Designing a minibinder against D,D-heptose 1,7-bisphosphate phosphatase

The target is a D,D-heptose 1,7-bisphosphate phosphatase from the DPANN group, and the sequence used here may be one domain of the protein.

Target sequence: MDAKKPAVFLDRDGVIIEEVQWLTKPEQVKVLPNAGKAIAKLNKSFLVIIISNQPVVGRGMCTEEDVKNANDVMLKVIAKDSARIDAIYNCFHHPIHGIGKYKAECECRKPKPGMTLQAAKDFNIDLKSSFTIGDKIGDIKAGFLAGTKTILVQTGYGGKDGFNDAVPDYVAKDLYSAVNIIMGETK

Starting minibinder, 64 residues long: RLTAEEKIMQMPEFRERARRELKRLKKVDKGESKAFAGLSKKQRKEFKKGLVRNYPELKELLDE

Backbone model:
Amino acid sequence: MDAKKPAVFLDRDGVIIEEVQWLTKPEQVKVLPNAGKAIAKLNKSFLVIIISNQPVVGRGMCTEEDVKNANDVMLKVIAKDSARIDAIYNCFHHPIHGIGKYKAECECRKPKPGMTLQAAKDFNIDLKSSFTIGDKIGDIKAGFLAGTKTILVQTGYGGKDGFNDAVPDYVAKDLYSAVNIIMGETK
Amino acid sequence: RLTAEEKIMQMPEFRERARRELKRLKKVDKGESKAFAGLSKKQRKEFKKGLVRNYPELKELLDE
């Protein structure tokens, strides 16, 4: 049996890039200060995986290709800091406002842990040694339900997304500060 | 029907984690811990309400 690997699961919006609510175009992508440097530090010891709800697609506001193009802009910017994202998981569904195939009560839309659990299967991840970093309590709940440790960042929504049903293990100012907490915990 | 989320939350491991988090929030409110630096008192109060909503047995611990 191969040894399981630790991972850090990141939300994209409000953690890596500025939260703009309905990001639909690559031109809206603005990487947050030090986000690339933070991810590069994680790359030394962790798989780094993005777990993102993108209901803008399901709501018909843009296409899956638009999401890919926005992600490519983000990846190009953080690559300047030698940062690597090992995988990106998106949920495009919305159970009420989804259009066509995107109208679904799925298992992947956060706060459900489906994408995190799938990534753990795909990459043989040890969830108990892994972390979830998000700016919304919905992100924290997804990590909690998957069995990771959780860190709320104060960028983006700062936990003010209207939910109160998951308590983060740590609170950090931003992604860079969250990574410093992680590096202190893994010694 | 119970969702996968609801089934997971009823597991003993998750109930015990919730109890531990409520104790941590109470220590912060008493000034006995610096955990959750940057969260407002209002946010901590909302978290306590959410924990008790999901785990009603914790109300007794909250009232201590």
């Amino acid at each position: 049996m191969d040894a399981k690997k630790p991972a850090v699961f990141l939300d994209r919006d409000g953690v890596i890039i500025e939260e703009v609510q309905w990001l639909t175009k690559p031109e809206q992508v603005k990487v947050l200060p030090n986000a690339g440097k933070a991810i590069a530090k994680l790359n030394k010891s962790f798989l780094v995986i993005i777990i993102s709800n993108q209901p803008v697609v399901g709501r018909g506001m843009c296409t899956e290709e638009d999401v890919k193009n926005a992600n490519d802009v983000m990846l190009k910017v953080i690559a300047k800091d030698s940062a690597r994202i090992d995988a990106i998981y998106n949920c495009f569904h919305h159970p009420i406002h989804g259009i066509g195939k995107y109208k679904a009560e799925c298992e992947c839309r956060k706060p459900k842990p489906g994408m995190t659990l799938q990534a753990a299967k795909d990459f043989n991840i040890d969830l108990k040694s892994s972390f979830t970093i998000g700016d919304k309590i919905g992100d924290i709940k997804a990590g909690f339900l998957a069995g990771t440790k959780t860190i709320l960042v104060q960028t983006g929504y700062g936990g003010k997304d209207g939910f109160n049903d998951a308590v983060p293990d740590y609170v950090a100012k931003d992604l860079y500060s969250a990574v410093n907490i992680i590096m202190g915990e893994t010694k | 029907r119970l969702t996968a989320e609801e089934k997971i939350m009823q597991m003993p491991e998750f109930r015990e984690r919730a109890r531990r988090e409520l104790k941590r929030l109470k220590k912060v409110d008493k000034g006995e811990s610096k955990a959750f630096a940057g969260l407002s008192k209002k946010q901590r109060k909302e978290f306590k309400k959410g924990l008790v909503r999901n785990y009603p047995e914790l109300k007794e611990l909250l009232d201590e």

The site on the target includes a helical stretch carrying Ile137, Lys141, Phe144 and Leu145, a loop running through Asn164, Val167, Pro168 and Asp169, and strand residues such as Leu152 and Val171. Residues numbered above 100 always belong to the target, and those numbered up to 64 belong to the binder. All structures and binding effects described here are computed predictions, not experimental findings. Each variant is made from, and compared with, the best design so far, called the baseline.

1. What does R24I do in the binder's second helix, where Arg24 hydrogen-bonds to the backbone of target Asp169? It brings a predicted loss, and the baseline stays. The variant cannot be placed on the target with confidence, so its contacts are unknown. An isoleucine side chain cannot donate a hydrogen bond, which may explain the result.

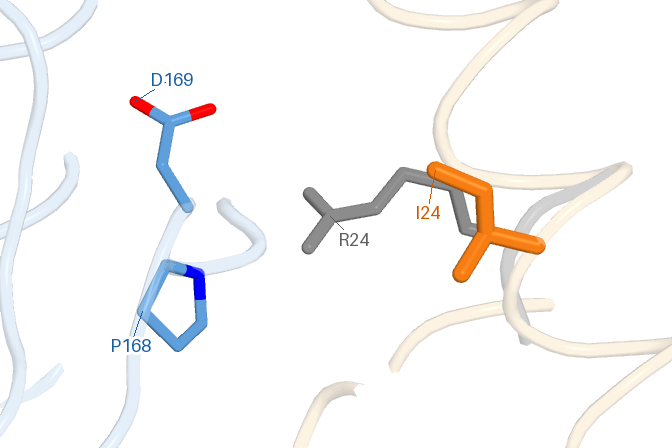
R24I is shown near target Pro168 and Asp169, with the old side chain gray, the new one orange and target residues blue. Dashes in these pictures mark polar contacts in a single prediction; a bond that most other predictions lack is treated as absent in the text.

2. How does F47M fare in the third helix, where Phe47 rests against target Ile137, Asn164, Ala166, Val167 and Pro168? The result is a predicted gain, and this variant becomes the baseline. Met47 keeps Ile137, Val167 and Pro168, while binder Phe36 picks up Pro168 and Gln43 reaches Lys160. A flexible, nonpolar chain probably fits this space better than a rigid ring.

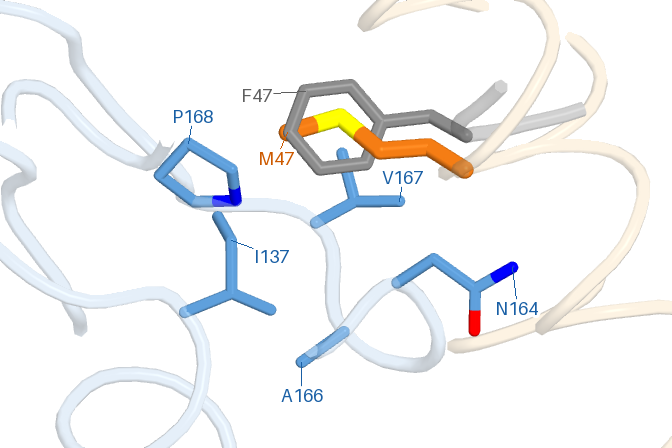
F47M is shown with target Ile137, Asn164, Ala166, Val167 and Pro168.

3. Binder loop residue Phe36 lies against target Val167, Pro168 and Val171, so what follows from F36W? A predicted loss follows, and Phe36 stays. Trp36 touches Val167, Tyr170 and Val171 and hydrogen-bonds to the Pro168 backbone, while binder Asn54 gains a bond to the Asp165 backbone. These added contacts do not explain the loss.

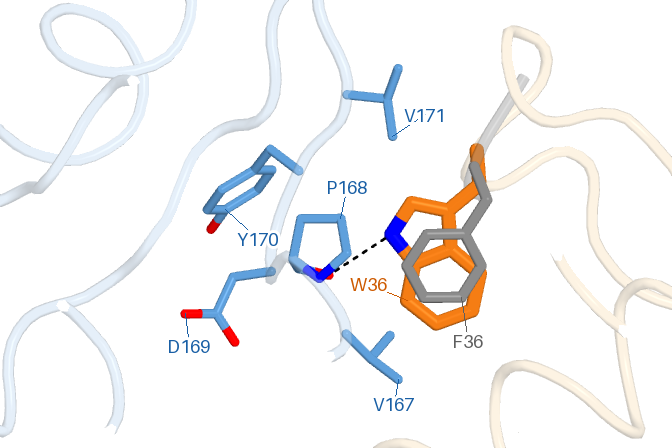
F36W is shown beside target Val167, Pro168, Asp169, Tyr170 and Val171.

4. What happens with R17W/E21M in the second helix? Arg17 packs against target Phe144, hydrogen-bonds to the Thr148 backbone and forms a salt bridge with Asp169, while Glu21 touches Val167 and sits near the like charge of Asp169. The pair gives a predicted loss and is dropped. Trp17 contacts Phe144 and Val167 and hydrogen-bonds to Asp169, and Met21 keeps Val167. Elsewhere, Phe36 loses Pro168 and the Glu46 backbone loses its bond to Asn164. Giving up arginine's interactions may outweigh any relief from repulsion, though the two substitutions are not separated.

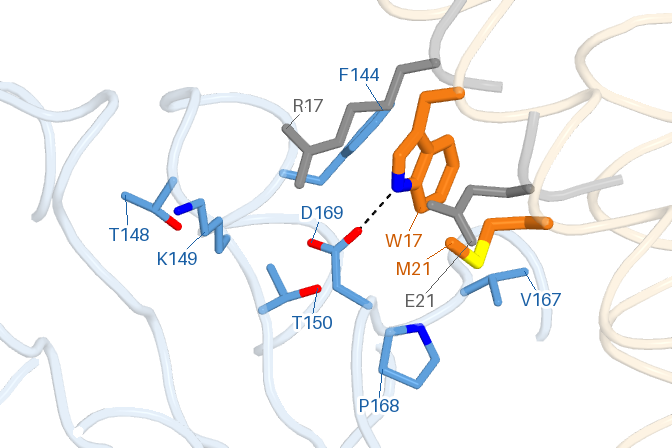
R17W/E21M is shown with target residues including Phe144, Thr148, Val167 and Asp169.

5. What is the effect of E5W in the first helix, where Glu5 forms a salt bridge with target Lys141 and touches Leu145? Predicted binding is about the same, so Glu5 remains. Trp5 instead lies against Glu107, Lys112, Pro113, Gly114 and Leu117, with a hydrogen bond to Glu107. The new contacts may simply offset the old ones.

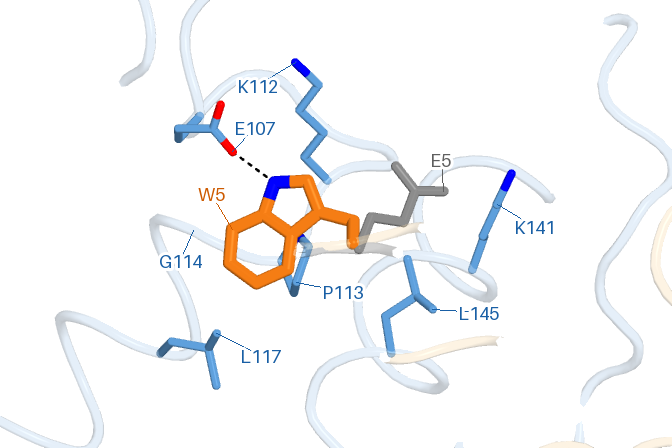
E5W is shown among target residues including Glu107, Pro113, Leu117, Lys141 and Leu145.

6. Arg53 in the third helix hydrogen-bonds to target Asn164, so how does R53H compare? The prediction hardly moves, and the baseline is kept. His53 has no consistent contact with the target, which suggests that the original hydrogen bond contributes little.

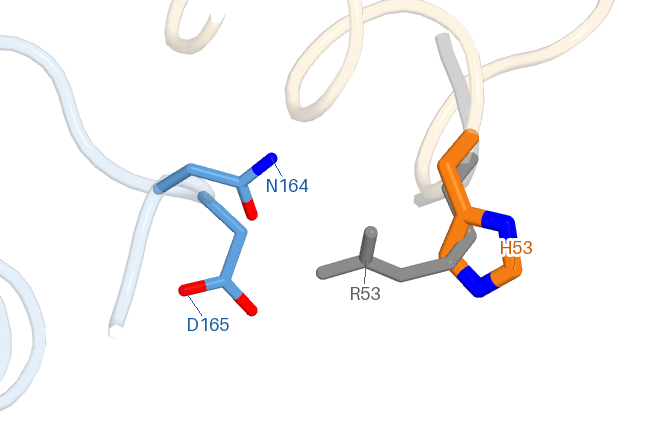
R53H is shown near target Asn164 and Asp165.

7. What comes of R17L, given that Arg17 engages target Phe144, the Thr148 backbone and the charge of Asp169? The predicted loss is large, and the substitution is discarded. No reliable bound arrangement emerges. Leucine is nonpolar and can supply neither the salt bridge nor the hydrogen bond, so arginine's charged tip probably helps anchor the helix.

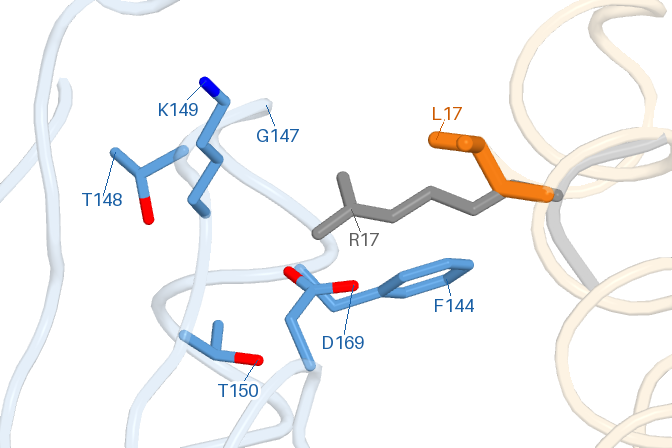
R17L is laid onto the earlier design's pose, with target Phe144, Gly147, Thr148, Lys149, Thr150 and Asp169.

8. How does I8W/E46Y perform, when Ile8 in the first helix touches target Leu145 and Glu46 in the third hydrogen-bonds to Asn164 through both backbone and side chain? It shows a predicted loss and is set aside. Trp8 still touches Leu145. Tyr46 keeps the backbone bond, leans on Asn164 and bonds to the Gly162 backbone, but binder Met47 loses Pro168. The added bulk may disturb nearby packing, though neither substitution can be blamed alone.

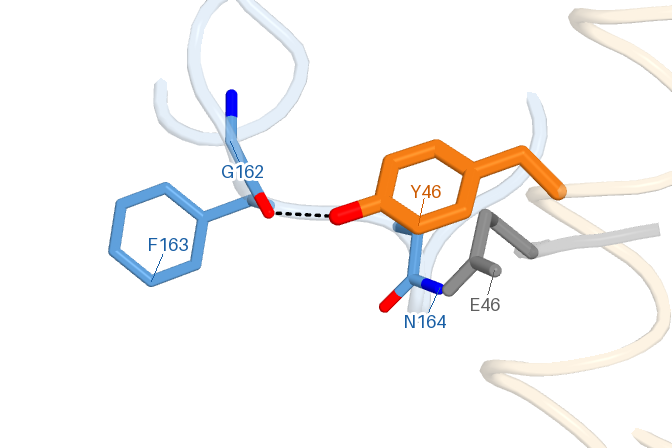
E46Y is shown with target Gly162, Phe163 and Asn164.

9. What does F36P do to the binder loop, where Phe36 meets target Val167, Pro168 and Val171? The outcome is a predicted loss, leaving the baseline as it is. Pro36 retains only Val171, while binder Asn54 gains contact with Asp165. Proline restricts the backbone, which may hold this loop in a less suitable shape.

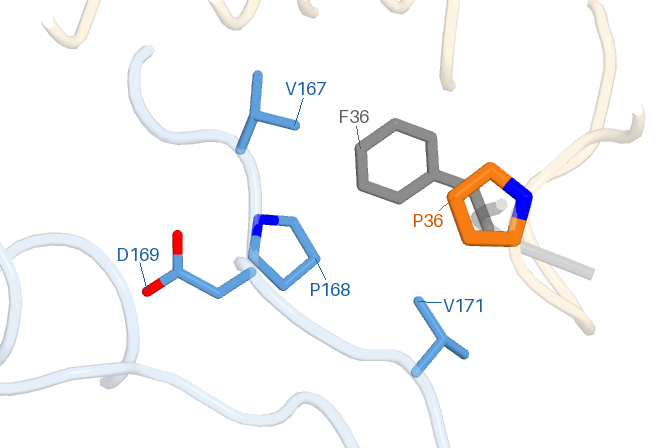
F36P is shown beside target Val167, Pro168, Asp169 and Val171.

10. What if R24Y replaces the arginine that bonds to the backbone of target Asp169? A large predicted loss results, and Arg24 is retained. The variant's position on the target is too uncertain to read contacts from. Taken with R24I, this suggests that the position needs a long, positively charged hydrogen-bond donor beside the acidic Asp169.

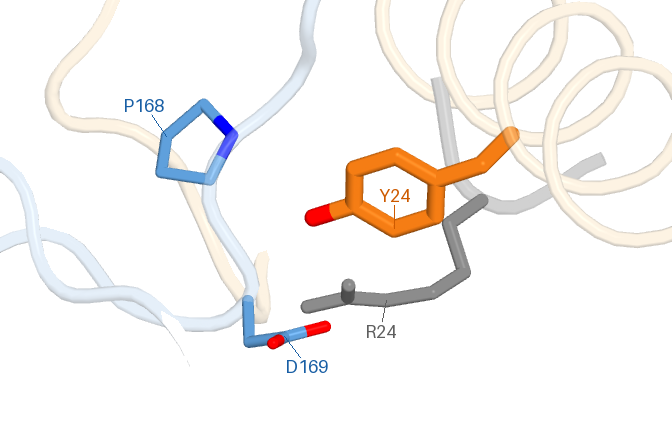
R24Y is shown near target Pro168 and Asp169.

11. Phe14 in the second helix sits against target Phe144 and Leu145, so what does F14L change? It produces a large predicted gain and becomes part of the baseline. Leu14 touches the same residues, and binder Phe36 loses Pro168, so the contacts alone do not account for the gain. Leucine may fit this nonpolar patch more comfortably, and it generally favors a helix more than phenylalanine does.

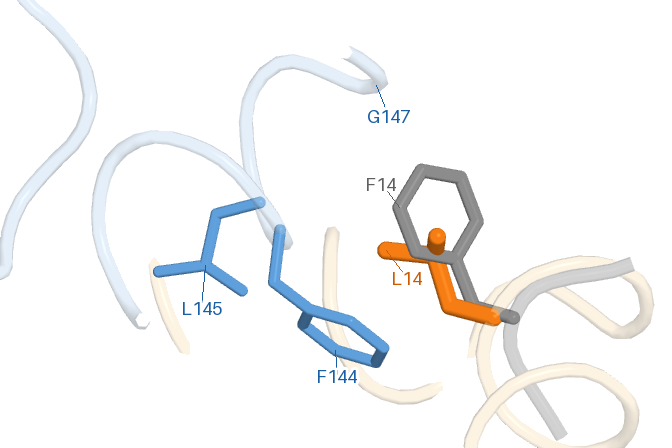
F14L is shown with target Phe144, Leu145 and Gly147.

12. How does A4L/I8L fare in the first helix, where Ala4 grazes target Glu107 and Ile8 rests on Leu145? Together they yield a predicted gain, and both are carried forward. Leu4 only brushes Glu107 and Leu117, while Leu8 stays on Leu145. With so little change in contacts, a subtly better fit or a steadier helix is plausible, but the credit belongs to the pair.

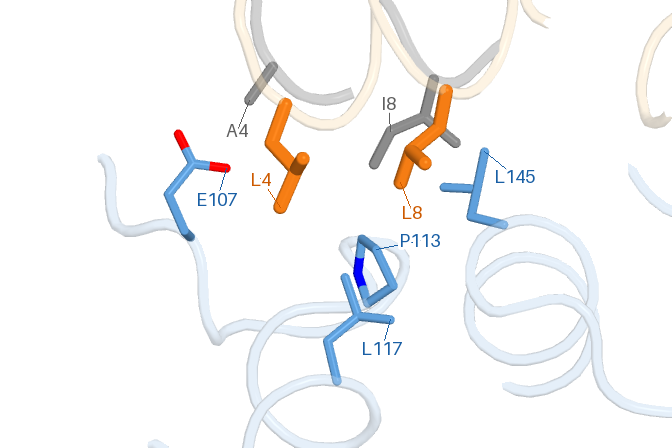
A4L/I8L is shown with target Glu107, Pro113, Leu117 and Leu145.

13. What follows from L8M/L14H, when Leu8 touches target Leu145 and Leu14 touches both Phe144 and Leu145? There is a large predicted loss, so both leucines stay. Met8 reaches Pro113 and Leu117 as well as Leu145. His14 still contacts Phe144 and Leu145 and adds hydrogen bonds to their backbones. Burying a polar ring on this nonpolar patch may cost more than those bonds return, although Met8 could also contribute.

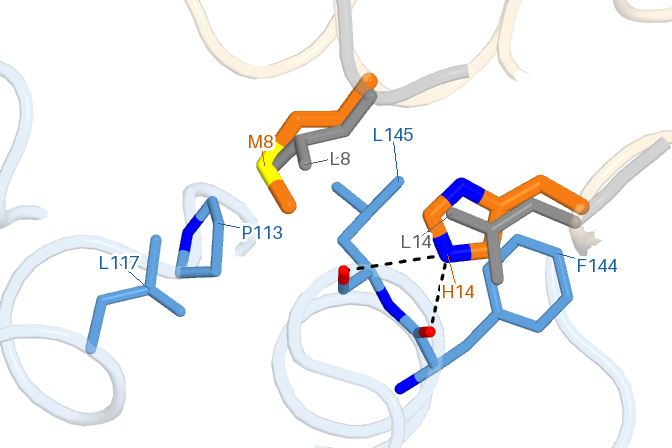
L8M/L14H is shown with target Pro113, Leu117, Phe144 and Leu145.

14. How does R17L behave on the present baseline, where Arg17 still engages target Phe144, Thr148 and Asp169? Again the predicted loss is large, and Arg17 stays. As before, the binder has no dependable placement. The substitutions adopted at positions 4, 8 and 14 apparently cannot make up for arginine's polar interactions.

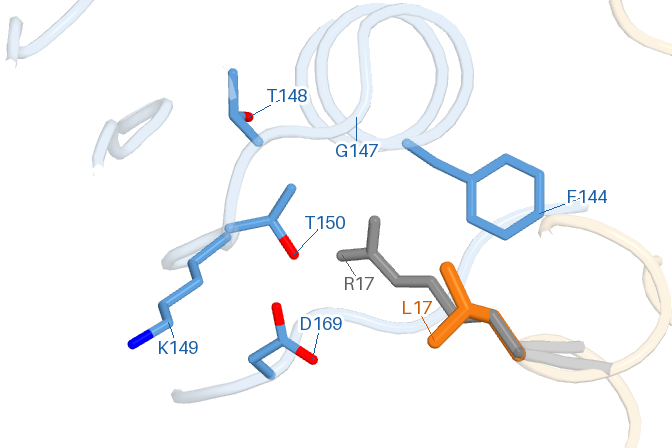
R17L is overlaid on the earlier design's pose, beside target residues including Phe144, Thr148 and Asp169.

15. What does F36H/L51I do, with Phe36 in the loop and Leu51 in the third helix both touching target Val167? It leads to a predicted loss and is not kept. Ile51 maintains the Val167 contact, while His36 only skims Val167, Pro168, Asp169 and Val171. Histidine may suit this surface poorly, or the branching of isoleucine close to the backbone may strain the helix.

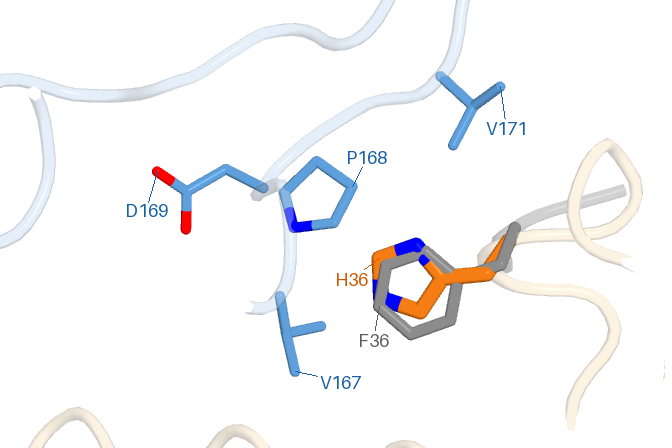
F36H is shown beside target Val167, Pro168, Asp169 and Val171.

16. Binder loop residue Leu39 lies on target Val171, so what is the effect of L39I? There is no clear predicted gain or loss, and Leu39 remains. Ile39 adds Leu152 and Pro168, Arg24 packs against Asp169, and Phe36 regains Pro168. Gln43 moves its hydrogen bond from the backbone of Gly158 to that of Gly159, while Met47 loses Pro168 and Glu46 loses its backbone bond to Asn164. These shifts seem to cancel.

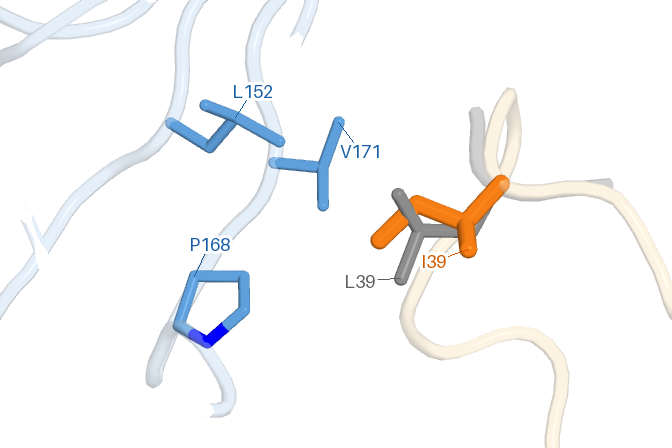
L39I is shown with target Leu152, Pro168 and Val171.

17. What happens with F36S/K49H, where Phe36 touches target Val167 and Lys49 in the third helix just grazes Asn164? Predicted binding is essentially level, and the baseline stands. Ser36 only brushes Pro168 and Val171, and His49 makes no lasting contact. Arg24 switches its hydrogen bond from the Asp169 backbone to that of Pro168, and Glu46 loses its bonds to Asn164. Unless His49 compensates, neither those bonds nor a ring at position 36 appears essential.

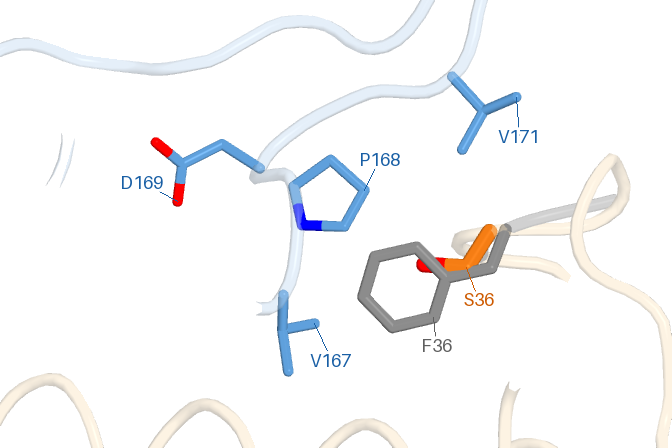
F36S is shown beside target Val167, Pro168, Asp169 and Val171.

18. How does M47Y compare, given that Met47 nestles against target Ile137, Val167 and Pro168? It causes a large predicted loss, so Met47 is kept. Tyr47 contacts Ile137 and Asn164 and bonds to the Gly159 backbone, but it leaves Val167 and Pro168, and binder Glu21 loses contact with Phe144. As with phenylalanine, a rigid ring seems to fit less well, and the hydroxyl may draw it away from the nonpolar surface.

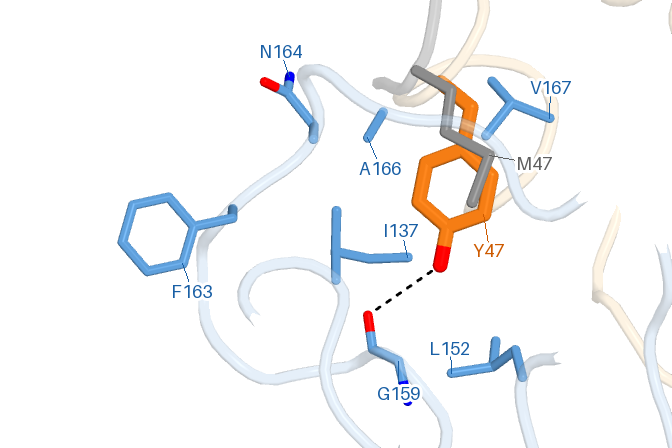
M47Y is shown among target residues including Ile137, Gly159, Asn164 and Val167.

The best design overall is variant 12, which carries A4L/I8L/F14L/F47M. It shows a large predicted gain over the start, and its interface is modelled with confidence.

Final sequence: RLTLEEKLMQMPELRERARRELKRLKKVDKGESKAFAGLSKKQRKEMKKGLVRNYPELKELLDE

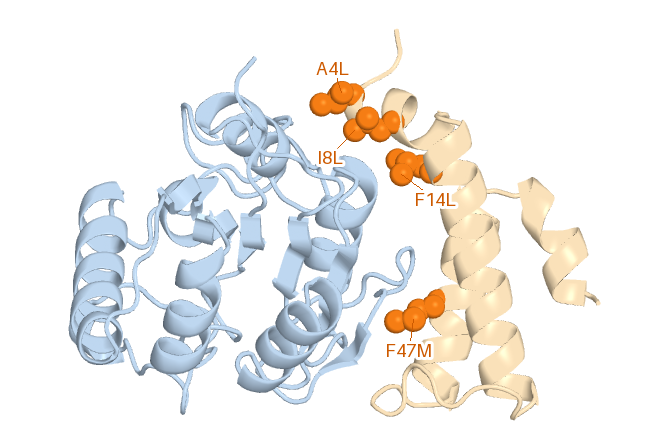
The whole final complex has the target in pale blue and the binder in pale orange, with side chains that differ from the start as orange spheres.

Against this target, the predictions favor medium-sized, nonaromatic, nonpolar side chains on two patches. Target Phe144 and Leu145 are best served by leucine at binder position 14, supported by Leu8, whose benefit appears together with Leu4. Target Ile137, Val167 and Pro168 are best served by methionine at position 47, with binder Leu25, Phe36 and Leu51 also gathering around Val167.

The predictions also favor arginine at binder positions 17 and 24. In the final model both form salt bridges with target Asp169 and hydrogen-bond to the target backbone, and every variant that replaces either one shows a predicted loss. Positions 5, 39 and 53 tolerate the substitutions tried. Position 36 is less clear, since serine is tolerated alongside His49 but nothing tried improves on phenylalanine.

The predictions argue against removing either arginine, placing rings at positions 14 or 47, or putting tryptophan or proline at 36. They also argue against choosing a side chain merely because it touches more of the target, since suitable shape and chemistry appear to matter more than extra contacts.